# Designing a minibinder against a SnoaL-like protein

The target is a SnoaL-like domain-containing protein.

Target sequence: MTVSPPQAPYVCAELYAQIQQFYSRQMNLLDGSAADPVAWSQTFTEDAVLGSNFQETPDTGRAAILKSMRDALAHISAQGTGDFRHWLAMIDVQPQPDGTLRTRYYGLAMATPEGGSLKIRGHVLCRDELVRRAGRWLVRRRHLEADGVPA

Starting binder sequence: MSRAQAMLDELREAMKRDPEIREALERIRRGDPEAYRALARRQKRLVQEYGKKYGFNSAYFHIYMGGWLDDVAREIAEAMQ

Modelled complex:
């Protein structure tokens, strides 16, 4: 009998629910009139790296990540998108031997201008490294990859 | 006028006059599948150029431009009939 390798185990439900809640809270810090990019940046480690398939050089450190998100929020405001929303889905969680987590998920950024219809403003594949510090999950590394962008 | 608004205004005007964008949109209208890549490549370069000029170069800036770029491209295509 040929035995296939066992399928990698799923994370336990409690860990998965914690990670779902972590991302929900993180995205809530960017949406609507109550956006708080300082609090959002504190969900990253001090030495976090945020890269993408759009940048030659990643944002390194919490201060650079905060500045980048403040600039992005000002840009969204200039587009006239007061009802901006983030939606994350298809979150996969892979524990690592050192106790960190690697996650993979999709993100949508959506807006409905007053009197208008829903528009998708951005779509991305995200890969994170999460670390646990003082009972909290923090992002140590994030890589954002948009589809349809020529290399 | 904010830095962000100035950047969007200038970029919109540059896209409207850009011969590569206009050519790609005409090719798309004719059913040329390679034209979508040409359009995306030119849009990426223009966003990078104007982002640098105004100090916008983060991943989130580029991601959040996607829908706005589609809006402007549609406006240009409609004006070309």

Every structure and binding outcome here comes from computation, and none has been measured.

## The loop and helix 4

We begin with G55→A, in a binder loop where the glycine only grazes the target's K67 and D71. The prediction comes out level, so the parent sequence stays. Alanine makes the same faint contacts, and its methyl group seems to add nothing here.

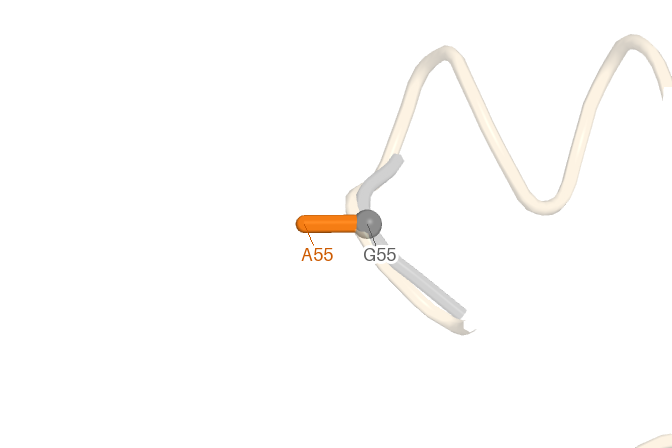
G55→A, with no target residue near enough to draw; close-ups show old side chains in gray, new ones in orange and target residues in blue. In every panel, a dashed line is a polar contact in that particular model; the description keeps to bonds found in a majority of the models.

Round 2 is I63→A, on helix 4, where the isoleucine rests against the target's F54, G122, V124 and L144. Alanine comes out ahead in the prediction and joins the parent sequence. It keeps only F54, but the binder's G55 and S58 gain hydrogen bonds to the target's K67 and S68. Perhaps, among these neighbours, a smaller side chain lets the loop settle.

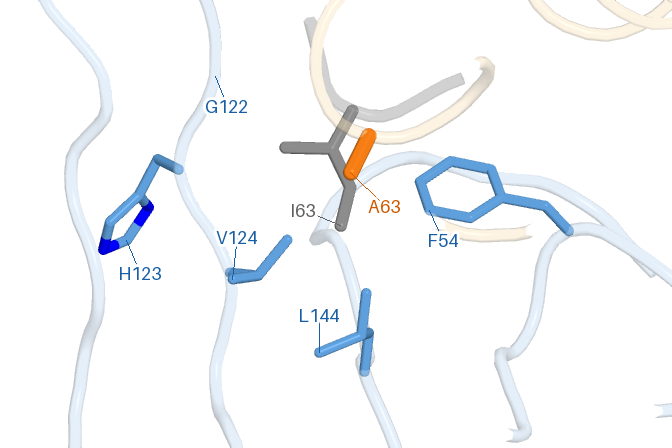
I63→A, with the target's F54, G122, H123, V124 and L144.

## Helix 1

Next is A4→D, at an alanine lying against the target's A74 and H75. The prediction puts it ahead, and we carry it forward. Aspartate touches the same residues, while the binder's M7 now reaches the target's H75 and its R37 reaches P150. Other contacts disappear, so the gain may reflect a small overall adjustment.

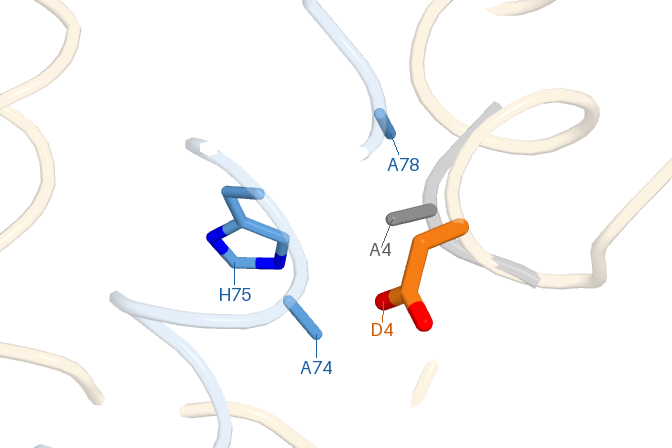
A4→D, with the target's A74, H75 and A78.

## Along helices 3 and 4

Round 4 tries W68→E + D71→A. The tryptophan leans on the target's Q79, and the aspartate forms a salt bridge with the target's R121. This pair lands far behind in the prediction, with no reliable placement of the binder. Losing either the broad ring or the charge pairing could be responsible.

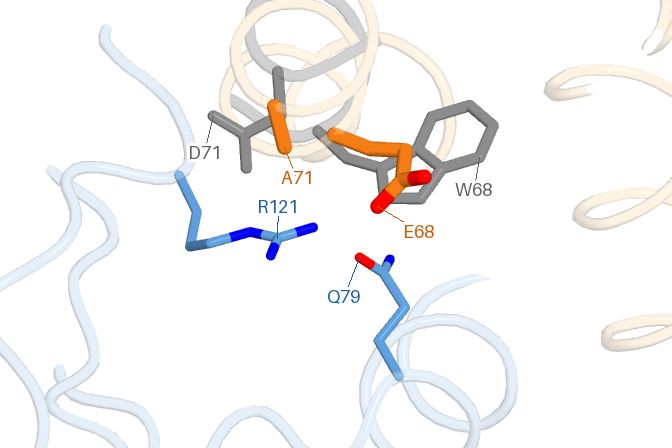
W68→E + D71→A, with the target's Q79 and R121.

Now consider K52→F + G55→A + F56→M + A63→E. In the parent sequence, K52 pairs with the target's E56, G55 hydrogen-bonds through its backbone to K67, F56 covers the target's D71 and H75, and A63 skims A109, R121, G122 and V124. The variant comes out far behind in the prediction. Its binding position is uncertain. A charge in the largely nonpolar space around position 63 could be costly, but no edit is isolated.

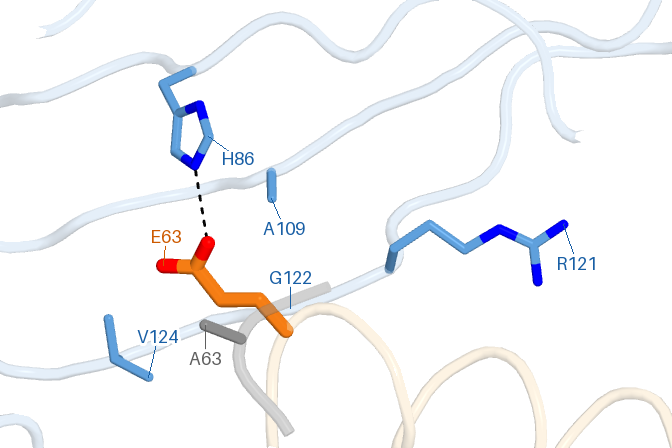
A63→E, with the target's H86, A109, R121, G122 and V124.

Round 6 makes Q48→T on helix 3, where glutamine hydrogen-bonds to the backbone of the target's F54 and lies against E56. The prediction places threonine far behind. It has no lasting target contact, and the binder's K44 also loses its bond to the target's N53 backbone. Threonine is probably too short to span the gap.

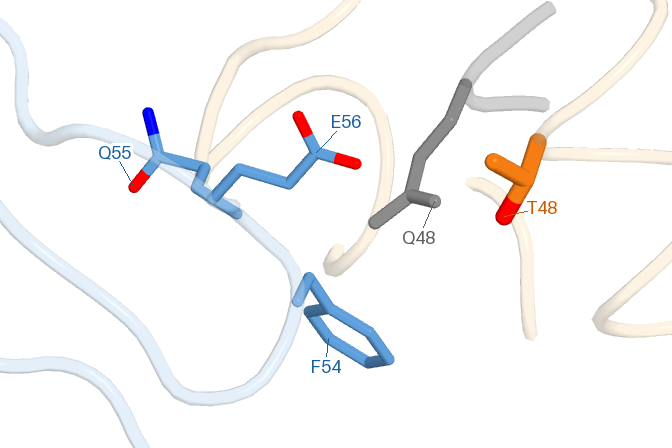
Q48→T, with the target's F54, Q55 and E56.

Further along that helix, G51→S changes a residue with no consistent target contact. It comes out behind in the prediction. Serine stays clear of the target too, and the binder's N57 bonds to the target's Q55 through its side chain instead of its backbone. The contacts offer no clear explanation.

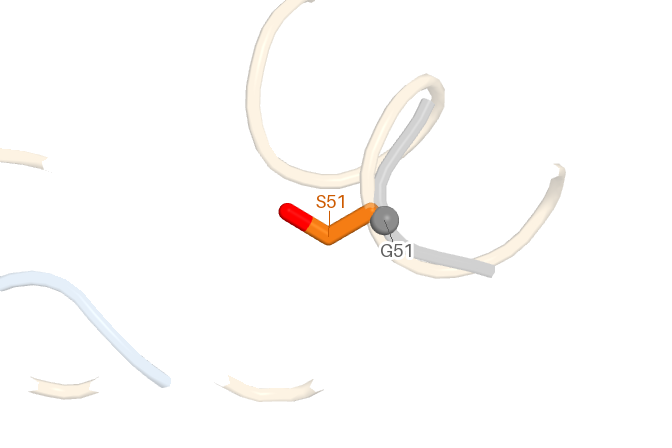
G51→S, with no target residue near enough to draw.

Round 8 combines G55→A + A63→I, changing the glycine bonded to the target's K67 and the alanine skimming A109, R121, G122 and V124. Together they fall far behind in the prediction. Isoleucine meets the target's G122, V124 and L144, but position 55 loses its hydrogen bond and the binder's M65 leaves the target's H75. Either edit could have unsettled the fit.

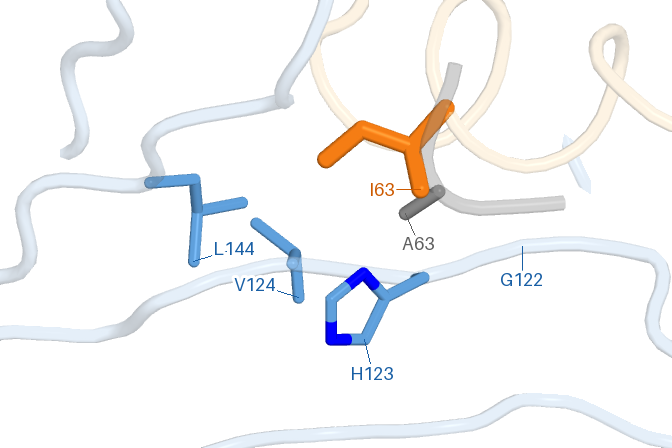
A63→I, with the target's G122, H123, V124 and L144.

With Y64→L we come to a tyrosine nestled among the target's M69, A72, I76, F84, H86 and A109. It hydrogen-bonds to H86 and, through its backbone, to Q79. Leucine comes out far behind in the prediction. It merely brushes the target's G148 and V149, away from that pocket. The site apparently wants a ring to fill it and a hydroxyl to meet the histidine.

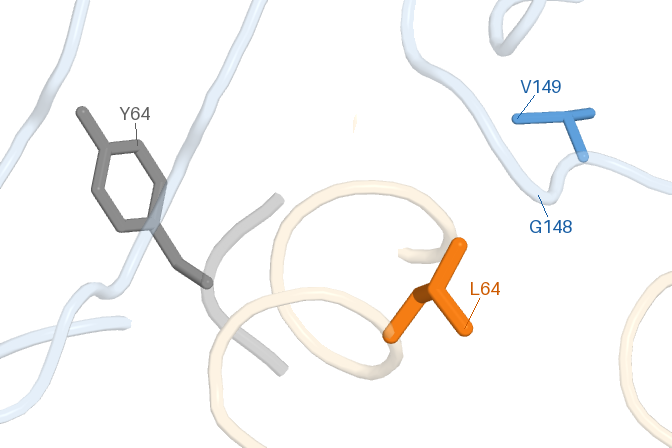
Y64→L, with the parent binder overlaid on the variant's pose and the target's G148 and V149 drawn.

Round 10 is N57→Y + G67→Q. The asparagine hydrogen-bonds with the target's Q55, T57 and D59, and the glycine bonds backbone to backbone with the target's R121. In the prediction this variant is far behind, and no dependable pose emerges. Both edits add bulk where the chains approach closely, so crowding at either site is plausible.

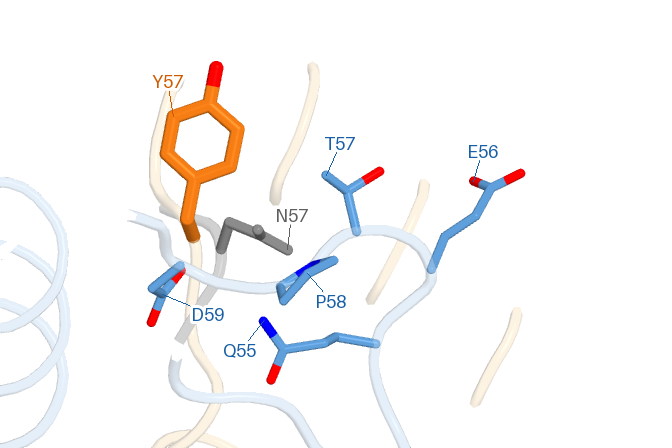
N57→Y, with the target's Q55, E56, T57, P58 and D59.

## Around the target's F54 and the binder's loop

Now take H62→M + A63→I. The histidine sits against the target's F54, A146 and V149, while the alanine still lightly touches A109, R121, G122 and V124. The pair comes out ahead in the prediction and becomes the parent sequence. Both new residues contact the target's F54, isoleucine also reaches L144, and the binder's N57 gains a hydrogen bond to the target's S68. Flexible methionine may make room for isoleucine, though it is never tested alone.

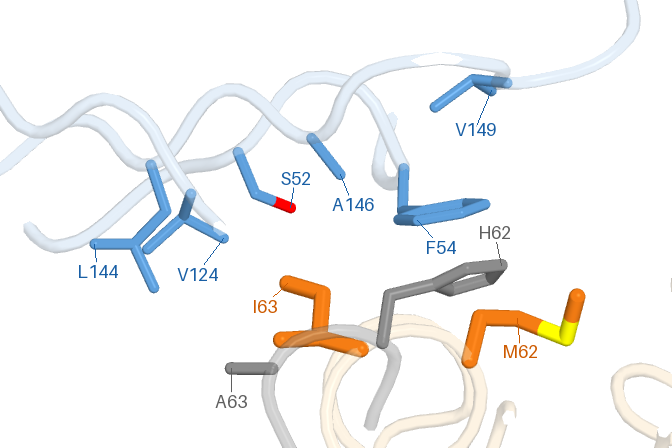
H62→M + A63→I, with the target's S52, F54, V124, L144, A146 and V149.

Round 12 applies G55→A to this parent sequence, whose glycine has the backbone bond to the target's K67. The edit comes out far behind in the prediction. The bond survives, so contacts don't account for the drop. Since the same edit was neutral in round 1, the loop may now need a backbone shape that glycine adopts more easily.

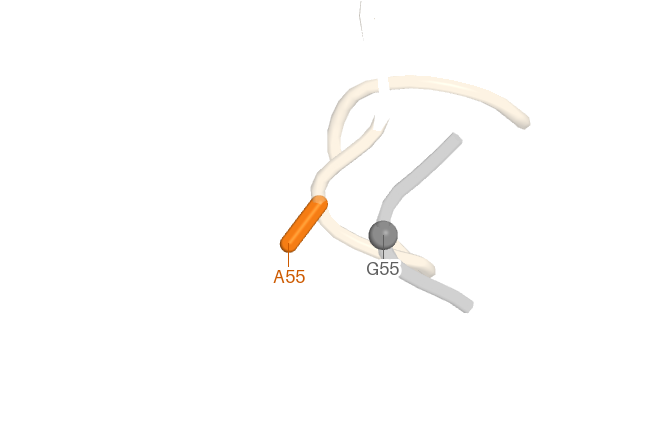
G55→A, with no target residue close enough to show.

Round 13 brings D4→A + G51→S + S58→D + I63→V. Beforehand, D4 touches the target's A74, I63 touches F54 and L144, and neither G51 nor S58 holds a steady contact. The prediction puts the combination ahead, and all the edits carry forward. On the target, A4 now meets A74 and H75, D58 lies against F54, and V63 against V124, while the binder's S51 stays clear. Valine may be a comfortable intermediate size, but we cannot assign credit. Notice that the set undoes one earlier gain and includes an edit that lost alone.

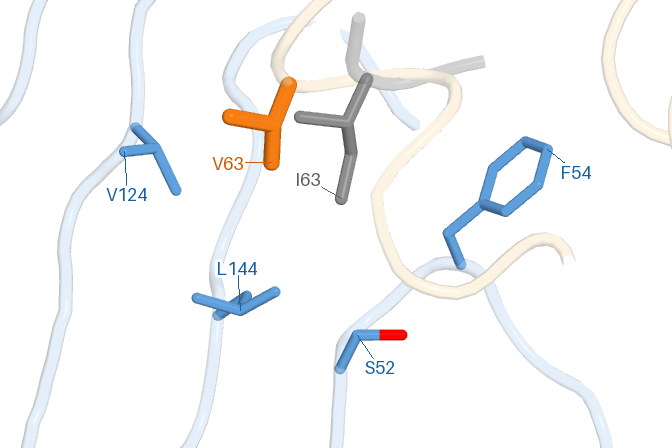
I63→V, with the target's S52, F54, V124 and L144.

Then comes D58→N, at the aspartate beside the target's F54. The amide comes out far behind in the prediction. The pose shifts, asparagine contacts the target's Q55 instead, and the binder's K44 and Q48 both lose their hold on F54. With the shapes so similar, charge or hydrogen-bonding pattern probably matters in this setting, although aspartate shows no salt bridge to the target.

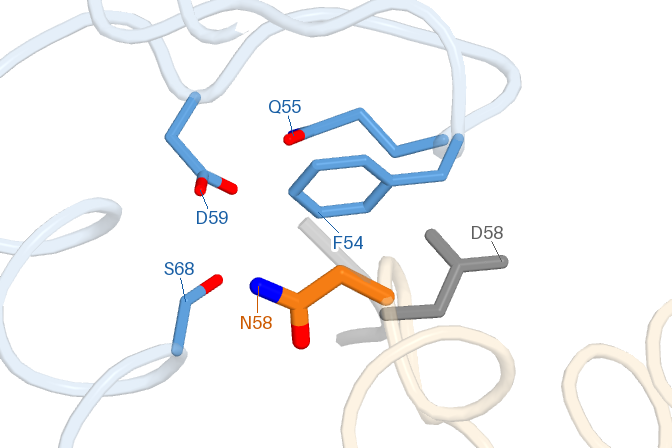
D58→N, with the target's F54, Q55, D59 and S68.

## Helices 1 and 4 together

Round 15 tries L8→Y + Y60→E. L8 rests on the target's H75 and A78, and Y60 fits among W40, L50, S68, M69 and L144. The prediction leaves this pair far behind. Y8 adds hydrogen bonds to the target's H75 and Q79, but E60 only skims F54, M69 and A72. Trading a ring for a charge in a mostly hydrophobic pocket is the likelier cause, though the edits are not separated.

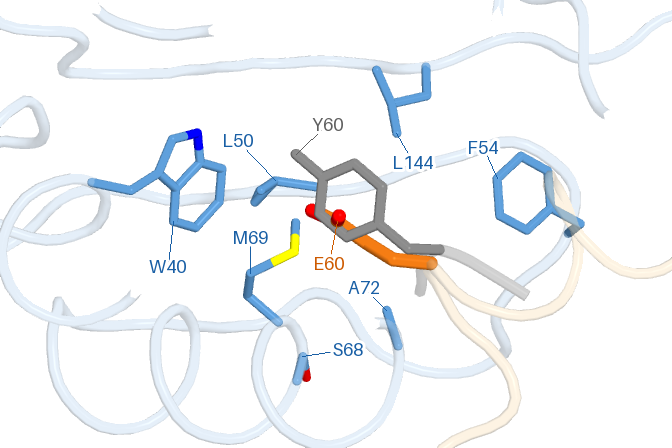
Y60→E, with the target's W40, L50, F54, S68, M69, A72 and L144.

Round 16 is M7→L + D58→S + V63→I + W68→Y, at residues touching the target's H75, F54, V124 and Q79 respectively. The set comes out far behind in the prediction. L7 loses its contact, S58 hydrogen-bonds to the target's S68, I63 spreads across F54, V124, L144 and A146, and Y68 keeps Q79. Giving up D58 may contribute, as round 14 suggests. Broader packing at position 63 does not guarantee a better prediction.

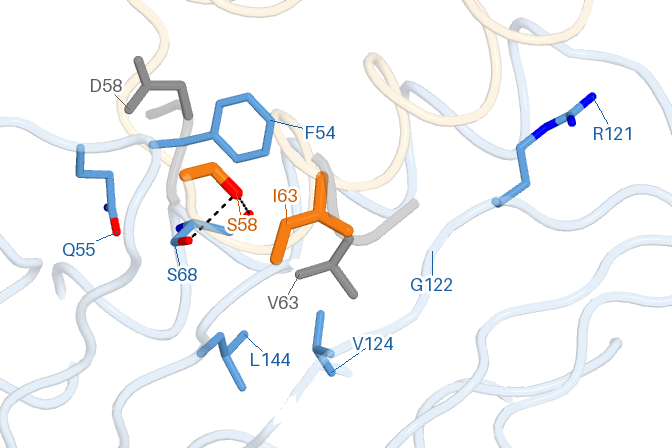
V63→I + D58→S, with the target's F54, Q55, S68, R121, G122, V124 and L144.

## The interface as a whole

The best design overall comes from round 13. It is far ahead of the start in the prediction, with a confidently modelled interface, and its net edits are G51→S + S58→D + H62→M + I63→V.

Final binder sequence: MSRAQAMLDELREAMKRDPEIREALERIRRGDPEAYRALARRQKRLVQEYSKKYGFNDAYFMVYMGGWLDDVAREIAEAMQ

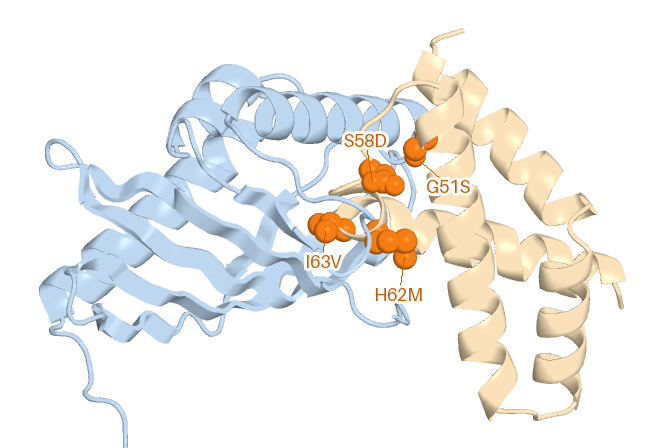
The final complex, with the target pale blue, the binder pale orange and side chains that differ from the start as orange spheres.

So what does this target want? The predictions favor tyrosines on helix 4, with Y64 in the pocket by the target's F84 and H86 and, on less direct evidence, Y60 by W40 and L50. Beside them, they favor methionine at 62 and a modest nonpolar residue at 63, whose best size seems to depend on its neighbours.

Around the target's F54, they favor Q48 for its reach and aspartate over asparagine at 58. The best design also keeps G55 and N57 in the loop, G67 and D71 against the target's R121, and W68 against Q79. Apart from G55, those are changed only in combinations, so their individual worth is less certain.

The predictions argue against shortening Q48, replacing the Y64 ring with leucine, or adding a side chain at 55 once the loop bonds to the target's K67. More tentatively, they discourage charge at 60 or 63 and bulk at 57 or 67.